# Mutating a helical minibinder against the kinase RsbW

The target was the serine/threonine-protein kinase RsbW from Candidatus Kryptonia: MTLEIKERLDIGKISDLRAKVKDFLLSNEIDDETAGDVELVVSEILTNIYKHSYKGNDGDVVIRVWVNDEKIEISIRDFGEKFAPEKVKEPDPEVLADHGYGLYIASQIMDKIEYILSHESGMEVILTKYLKKNG

The starting design was an 81-residue minibinder: MTEKEKREKMLFDSIREYLLLDMQVQDAEADLNALYSAKIANGEAPVEVLLAELEEGLQRVADVFTPKKEKVKARIPALQQ

The two are predicted to dock like this:
């Protein structure tokens, strides 16, 4: 099952966008705790795009969500300025300040985080969480 | 579980709790904005009255959540020792 959202991102839209992702996950048999954790990660990534890729200005975003019995995969694509991946490289919780909490939590909740910087403009973040199946 | 693993879990849980509180504030603010947008569209009262009520509601959200967020955040430095 797939969802695609193409929207103009502004600070007031983040709540709606992440809620749409959460609702899609719940509709595809993802449990509340997992869907809530993924929603939290999406919220932090969208906040980072708004603040760093668009520098606090509005800008376009494309969110794609893929769900099957093995994994959740989410692509979040922006068209703003690229920001250095090393600034978001695996945060150390022992020395972390509050502005790094979002990337830390994303690194702990998601099994994989991939940054694609080869686009002509902007960035793409691919988030993967593997699902455990009941026997 | 080692003492290090226990402290790392407590740190993760505290940071997660802090960020979840931020999301709850965002949701509460979005709900209030949607409610008052509907009230304005329906002409339930003069716009300036409804905007004042919205502002009071937003302040009440801040009054409820800011102390909670600060309490959770205050625990984090001790877990980073």
């Amino acid at each position: 099952m797939t969802l695609e959202i193409k929207e103009r991102l502004d600070i007031g839209k983040i709540s709606d966008l992440r809620a749409k992702v959460k609702d899609f996950l719940l509709s595809n048999e993802i449990d509340d705790e997992t869907a809530g954790d993924v929603e939290l990660v999406v919220s932090e990534i969208l906040t980072n795009i708004y603040k760093h890729s668009y520098k606090g200005n509005d800008g376009d975003v494309v969110i794609r969500v893929w769900v099957n019995d093995e994994k959740i995969e989410i692509s979040i694509r922006d068209f703003g300025e690229k920001f250095a991946p090393e600034k978001v490289k695996e945060p150390d919780p022992e020395v972390l300040a509050d502005h790094g909490y979002g990337l830390y939590i994303a690194s702990q909740i998601m099994d994989k985080i991939e940054y694609i910087l080869s686009h002509e403009s902007g960035m793409e973040v691919i988030l993967t969480k593997y699902l455990k199946k009941n026997g | 579980m080692t003492e290090k693993e226990k402290r790392e879990k407590m740190l993760f849980d505290s940071i997660r709790e802090y960020l979840l509180l931020d999301m709850q504030v965002q949701d509460a603010e979005a709900d209030l904005n949607a409610l008052y947008s509907a009230k304005i569209a329906n002409g339930e009262a003069p716009v300036e009255v409804l905007l004042a009520e919205l502002e009071e509601g937003l302040q009440r959200v801040a009054d409820v959540f800011t102390p909670k967020k600060e309490k959770v955040k205050a625990r984090i430095p001790a877990l980073q020792q």

The site was mostly helical. Target Leu40, Tyr101, Tyr104, Ile105 and Ile109 formed a hydrophobic patch, bordered by Arg18, Asp37, Glu44 and an acidic stretch carrying Glu94 and Asp98. The binder lay across it with helix 1, assisted by helix 2.

Every structure and binding effect below was computed, and none was measured. Each mutant was built on and compared with the best design so far, which I call the reference.

## 1. M23Q

Binder Met23, in helix 1, lay against target Arg18, Glu39, Leu40 and Ser43, with a backbone hydrogen bond to Arg18. The mutant's predicted affinity was similar to the reference's, so it was not kept. Gln23 hydrogen-bonded to target Arg18 and Ser43 but left Leu40, probably an even trade of packing for polar contacts.

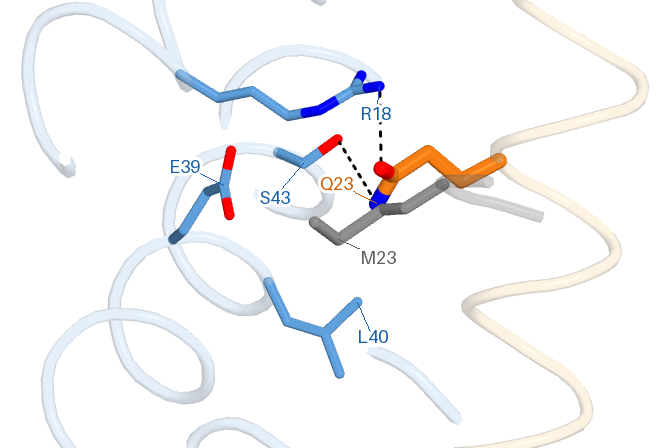
M23Q, with the old side chain gray, the new one orange, and target Arg18, Glu39, Leu40 and Ser43 blue. In every panel, a dashed line is a polar contact in that particular model; the discussion ignores those that don't recur across predictions.

## 2. I15Q

Binder Ile15, in helix 1, rested on target Tyr101 and Tyr104. The predicted verdict was a severely impaired binder, and Ile15 stayed. Gln15 still touched those rings and reached target Ile105, so the likely cost was burying an amide that had no hydrogen bond to compensate for losing water.

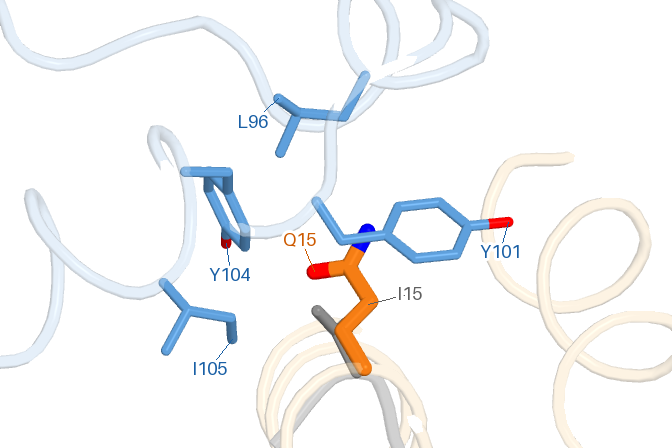
I15Q among target Leu96, Tyr101, Tyr104 and Ile105.

## 3. A30E

Farther along helix 1, binder Ala30 only grazed target Ser15. If I had to sum up the prediction in a word, it'd be neutral, and Ala30 remained. Glu30 reached target Gly12 and Ser15 but formed no salt bridge, which may be why the extra contact counted for little.

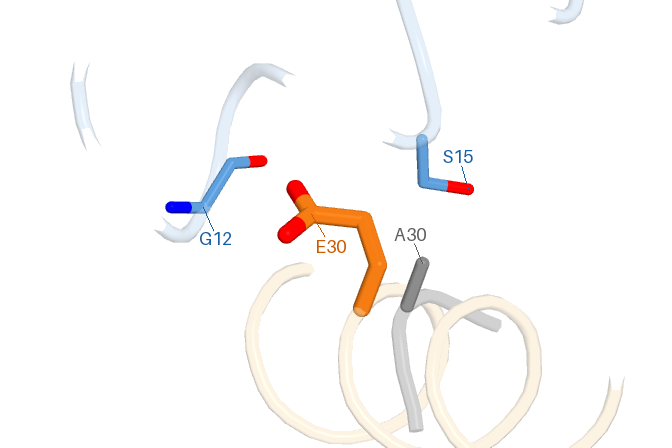
A30E beside target Gly12 and Ser15.

## 4. A28K

Binder Ala28, in helix 1, had no lasting contact with the target. Against the reference, A28K was predicted to leave binding essentially unchanged, and it was dropped. Lys28 found no partner either, as expected outside the interface.

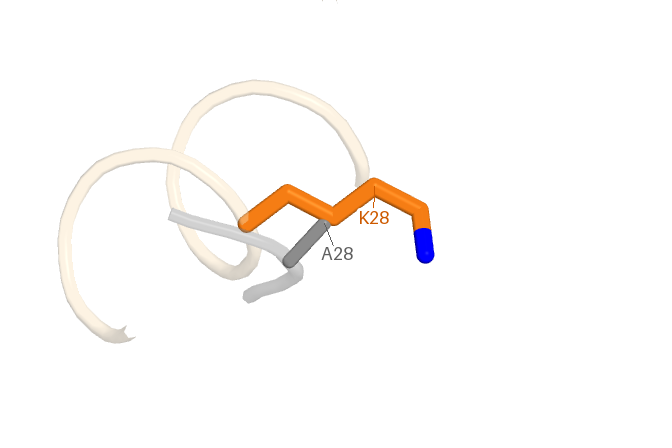
A28K, with no target residue near enough to draw.

## 5. R16L

Binder Arg16, in helix 1, formed a salt bridge with target Asp37 and leaned on Ile105. When assessed, the mutant was predicted to underperform the reference, so Arg16 stayed. Leu16 merely brushed target Leu40 and Ile105, and binder Leu20 lost touch with Leu40. Leucine apparently offered too little packing to replace the charge pair.

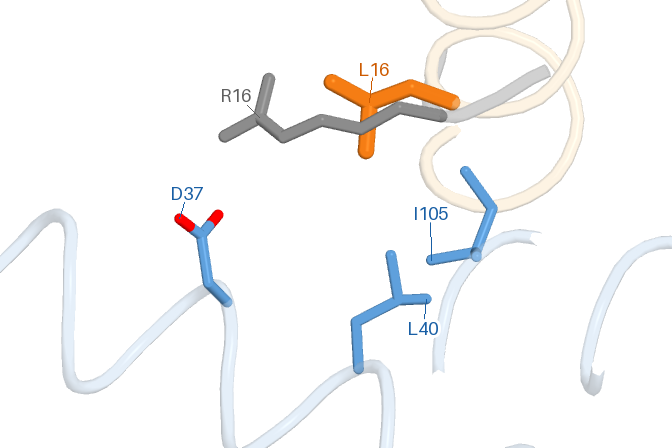
R16L with target Asp37, Leu40 and Ile105.

## 6. P77I

Binder Pro77 sat in helix 2 without a steady target partner. Predicted affinity was higher with P77I, which became the reference. Ile77 also stayed clear of the target, although binder Leu11 gained contact with target Glu94. The contacts hardly explain the gain, but removing a proline may have steadied the helix.

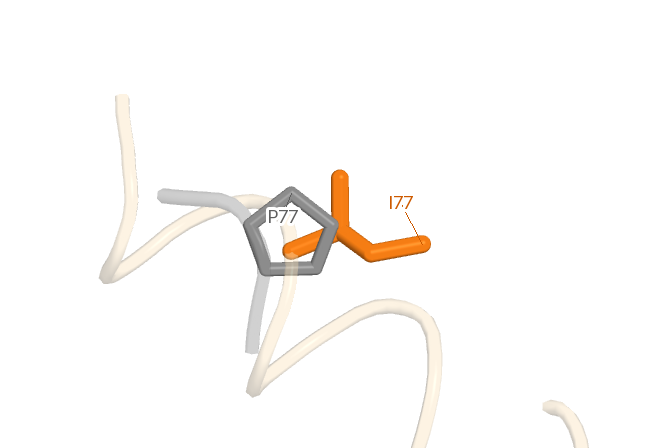
P77I, with no target residue within drawing distance.

## 7. K73M

Binder Lys73, in helix 2, was salt-bridged to target Asp98. The computed verdict was an equivalent binder, and the lysine stayed. Met73 settled against target Tyr101 instead, so hydrophobic contact plausibly offset the lost bridge.

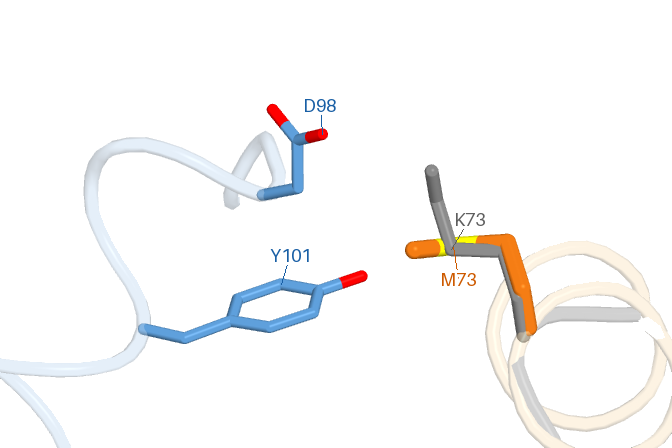
K73M with target Asp98 and Tyr101.

## 8. K4R+F12I

In helix 1, binder Lys4 skimmed target Glu94, while Phe12 covered target Tyr104, Ile105, Gln108 and Ile109. In a word, the prediction was worse, and neither mutation was kept. Arg4 made no stable contact, and Ile12 held only target Tyr104 and Gln108. I suspect the lost packing against the target isoleucines, but neither mutation was tested alone.

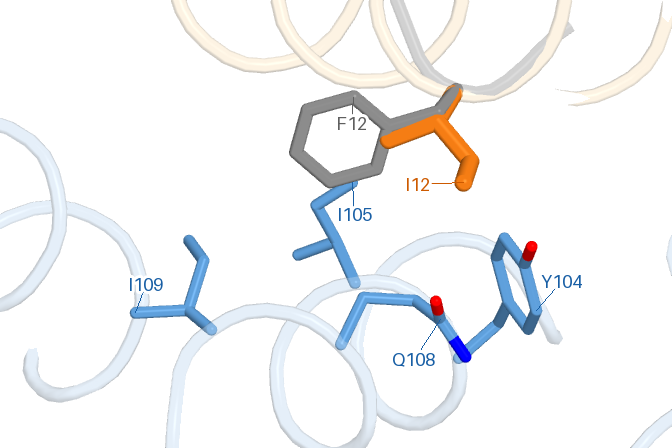
F12I facing target Tyr104, Ile105, Gln108 and Ile109.

## 9. F12M+Q26I

Binder Phe12 covered that same patch, and Gln26, also in helix 1, hydrogen-bonded to target Arg18. Against the reference, the pair was predicted to make a better binder, and both were carried forward.

Met12 retained only target Ile109, while Ile26 nestled against target Ile11, Ile14 and Thr47. The binder shifted on the site: its Arg16 gained a salt bridge to target Glu33, while its Arg7 and Leu11 let go of target Glu94 and Pro93, respectively. The new hydrophobic contact at position 26 is a tempting explanation, but the credit belongs to the pair.

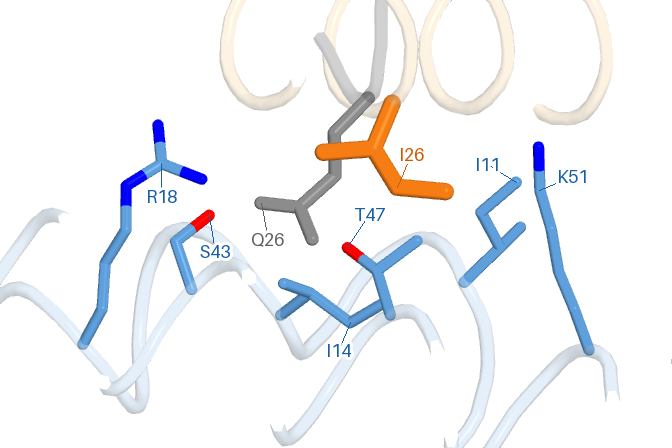
Q26I, with the old binder overlaid on the new pose, near target Ile11, Ile14, Arg18 and Thr47.

## 10. E70K

Binder Glu70, in helix 2, made no consistent target contact. The mutant's predicted affinity was similar, so the reference stood. Lys70 formed a salt bridge with target Glu94 and touched Leu96, but binder Lys69 lost its bridge to target Asp98. The changes may have cancelled out.

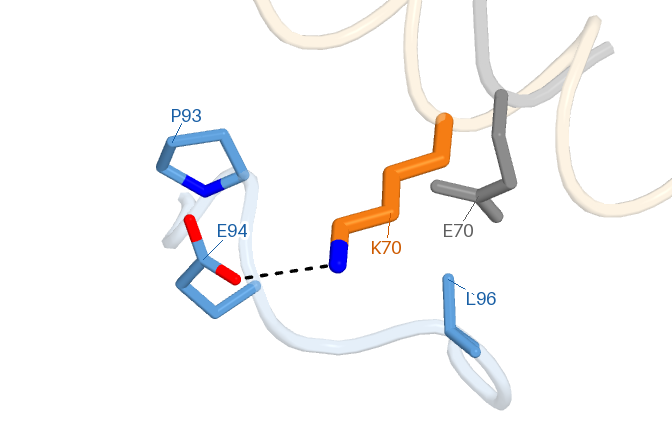
E70K beside target Pro93, Glu94 and Leu96.

## 11. E29D

Binder Glu29, in helix 1, formed a salt bridge with target Lys51. The predicted verdict was a greatly impaired binder, and Glu29 stayed. Asp29 lost hold of the target and the pose moved, separating binder Met12, Ile15 and Arg16 from target Ile109, Gln108 and Glu33, respectively. Aspartate has the same charge but is one methylene shorter, so reach was probably the problem.

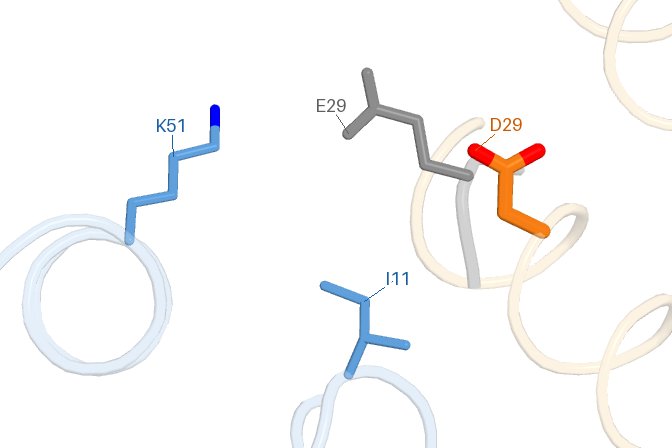
E29D with target Ile11 and Lys51.

## 12. K69R+I76N

In helix 2, binder Lys69 was salt-bridged to target Asp98, and Ile76 lightly touched target Tyr101 and Ile105. I'd sum up this prediction as much worse, and the pair was discarded. Arg69 had no steady partner, Asn76 hydrogen-bonded to target Tyr101, and helix 1 repacked, with binder Met12 leaving target Ile109. The lost bridge or the repacking could have contributed, but this mutant could not separate the two mutations.

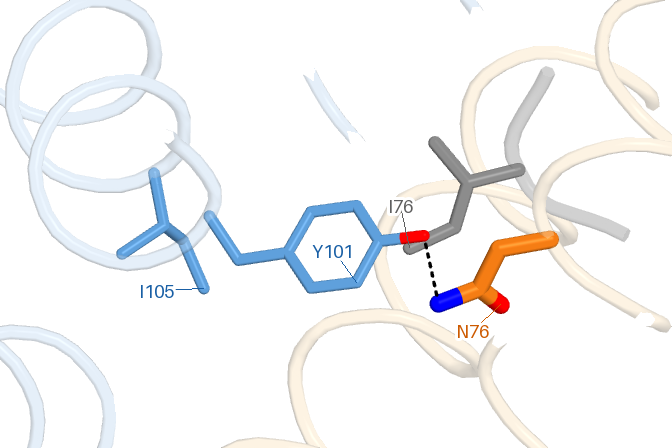
I76N, from the double mutant, with target Tyr101 and Ile105.

## 13. I15F

In the reference pose, binder Ile15 sat against target Ile105, Gln108 and Ile109. I15F was predicted to give a better binder and became the reference. Phe15 kept the same partners, while binder Leu19 gained target Val41 and Gly102. The larger nonpolar side chain probably filled the patch more fully, consistent with glutamine's poor showing here.

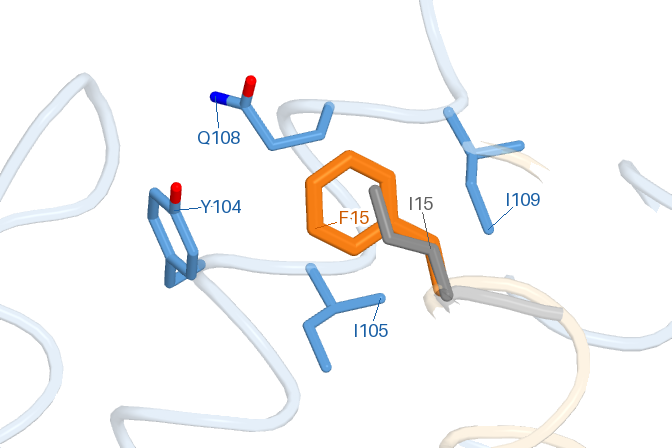
I15F against target Tyr104, Ile105, Gln108 and Ile109.

## 14. D22R+M23V

In helix 1, binder Asp22 sat close to the like-charged target Glu44, and Met23 contacted target Arg18, Leu40 and Ser43. On assessment, the mutant was predicted to perform like the reference and was not kept. Arg22 formed salt bridges with target Glu44 and Asp98, whereas Val23 scarcely reached methionine's partners. Better charge pairing may have been offset by poorer packing.

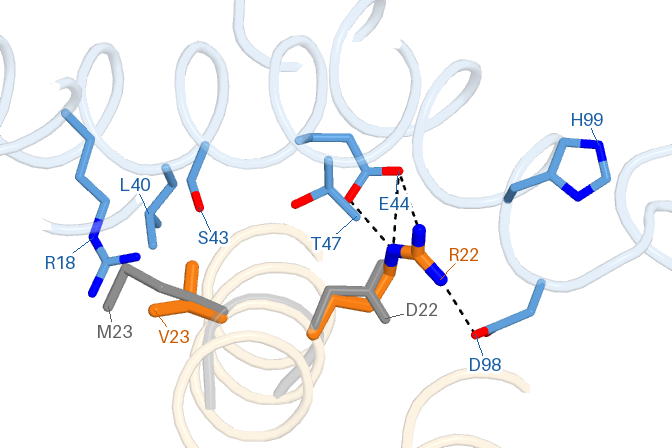
D22R+M23V near target Arg18, Leu40, Ser43, Glu44 and Asp98.

## 15. E29Q

Binder Glu29 was still paired with target Lys51. Predicted affinity with E29Q was similar, and the reference stood. Gln29 held the same lysine through a hydrogen bond. Alongside E29D, this suggests that length mattered more than charge here.

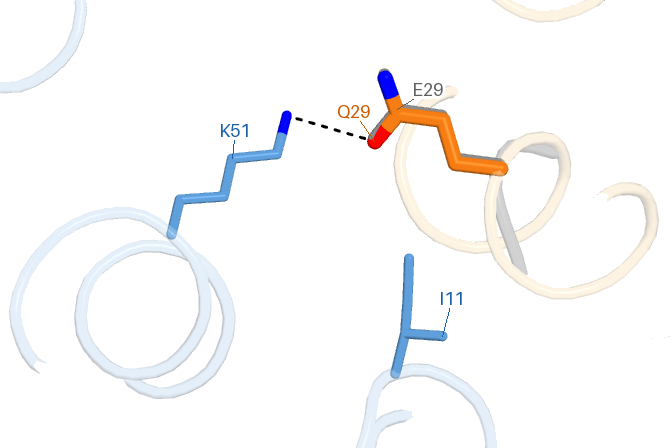
E29Q with target Ile11 and Lys51.

## 16. I76N

Binder Ile76, in marginal contact with target Tyr101 and Ile105, was now mutated alone. The computed verdict was an equivalent binder, so Ile76 remained. Asn76 again hydrogen-bonded to target Tyr101. That points to K69R, or the combination, as the trouble in mutant 12, although the reference had since gained Phe15.

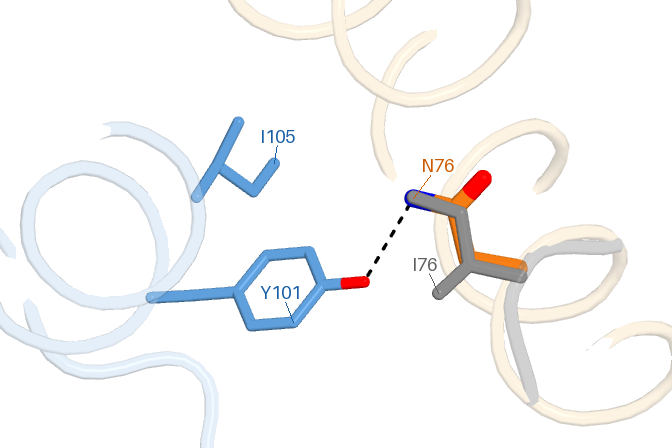
I76N alone, with target Tyr101 and Ile105.

## The final design and what the target wants

The best design was mutant 13, carrying F12M+I15F+Q26I+P77I: MTEKEKREKMLMDSFREYLLLDMQVIDAEADLNALYSAKIANGEAPVEVLLAELEEGLQRVADVFTPKKEKVKARIIALQQ

It was predicted to bind far better than the start, with a confidently modelled interface.

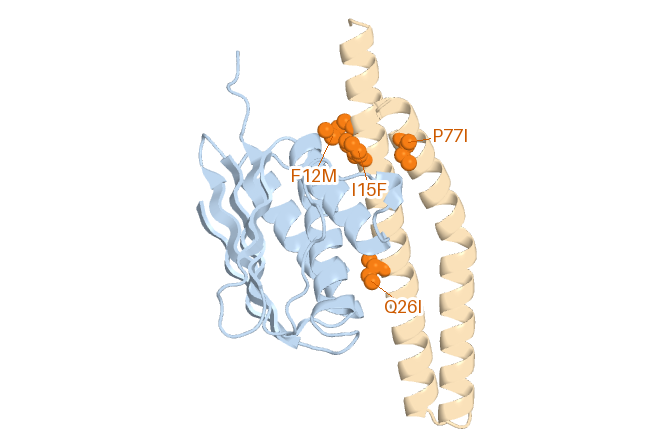
The final complex, with the target pale blue, the binder pale orange, and side chains that differ from the start as orange spheres.

The predictions favored a hydrophobic face along helix 1. Binder Met12, Phe15, Tyr18, Leu19 and Leu20 covered the patch around target Leu40, Tyr101, Ile105 and Ile109, with position 15 preferring a large nonpolar side chain. Binder Ile26, tested only together with Met12, extended that face to target Ile11 and Ile14. Position 23 accepted methionine or glutamine.

At the edges, they favored arginine at binder position 16, facing target Glu33 and Asp37, and a polar side chain at 29 long enough to reach target Lys51. In helix 2, they preferred isoleucine to proline at 77 and, less certainly, lysine to arginine at 69.

They disfavored glutamine at binder position 15, leucine at 16, aspartate at 29, and the pairs K4R+F12I and K69R+I76N. New hydrogen bonds or salt bridges were not enough to raise predicted affinity at 22, 23 or 70, where they came with the loss of other contacts.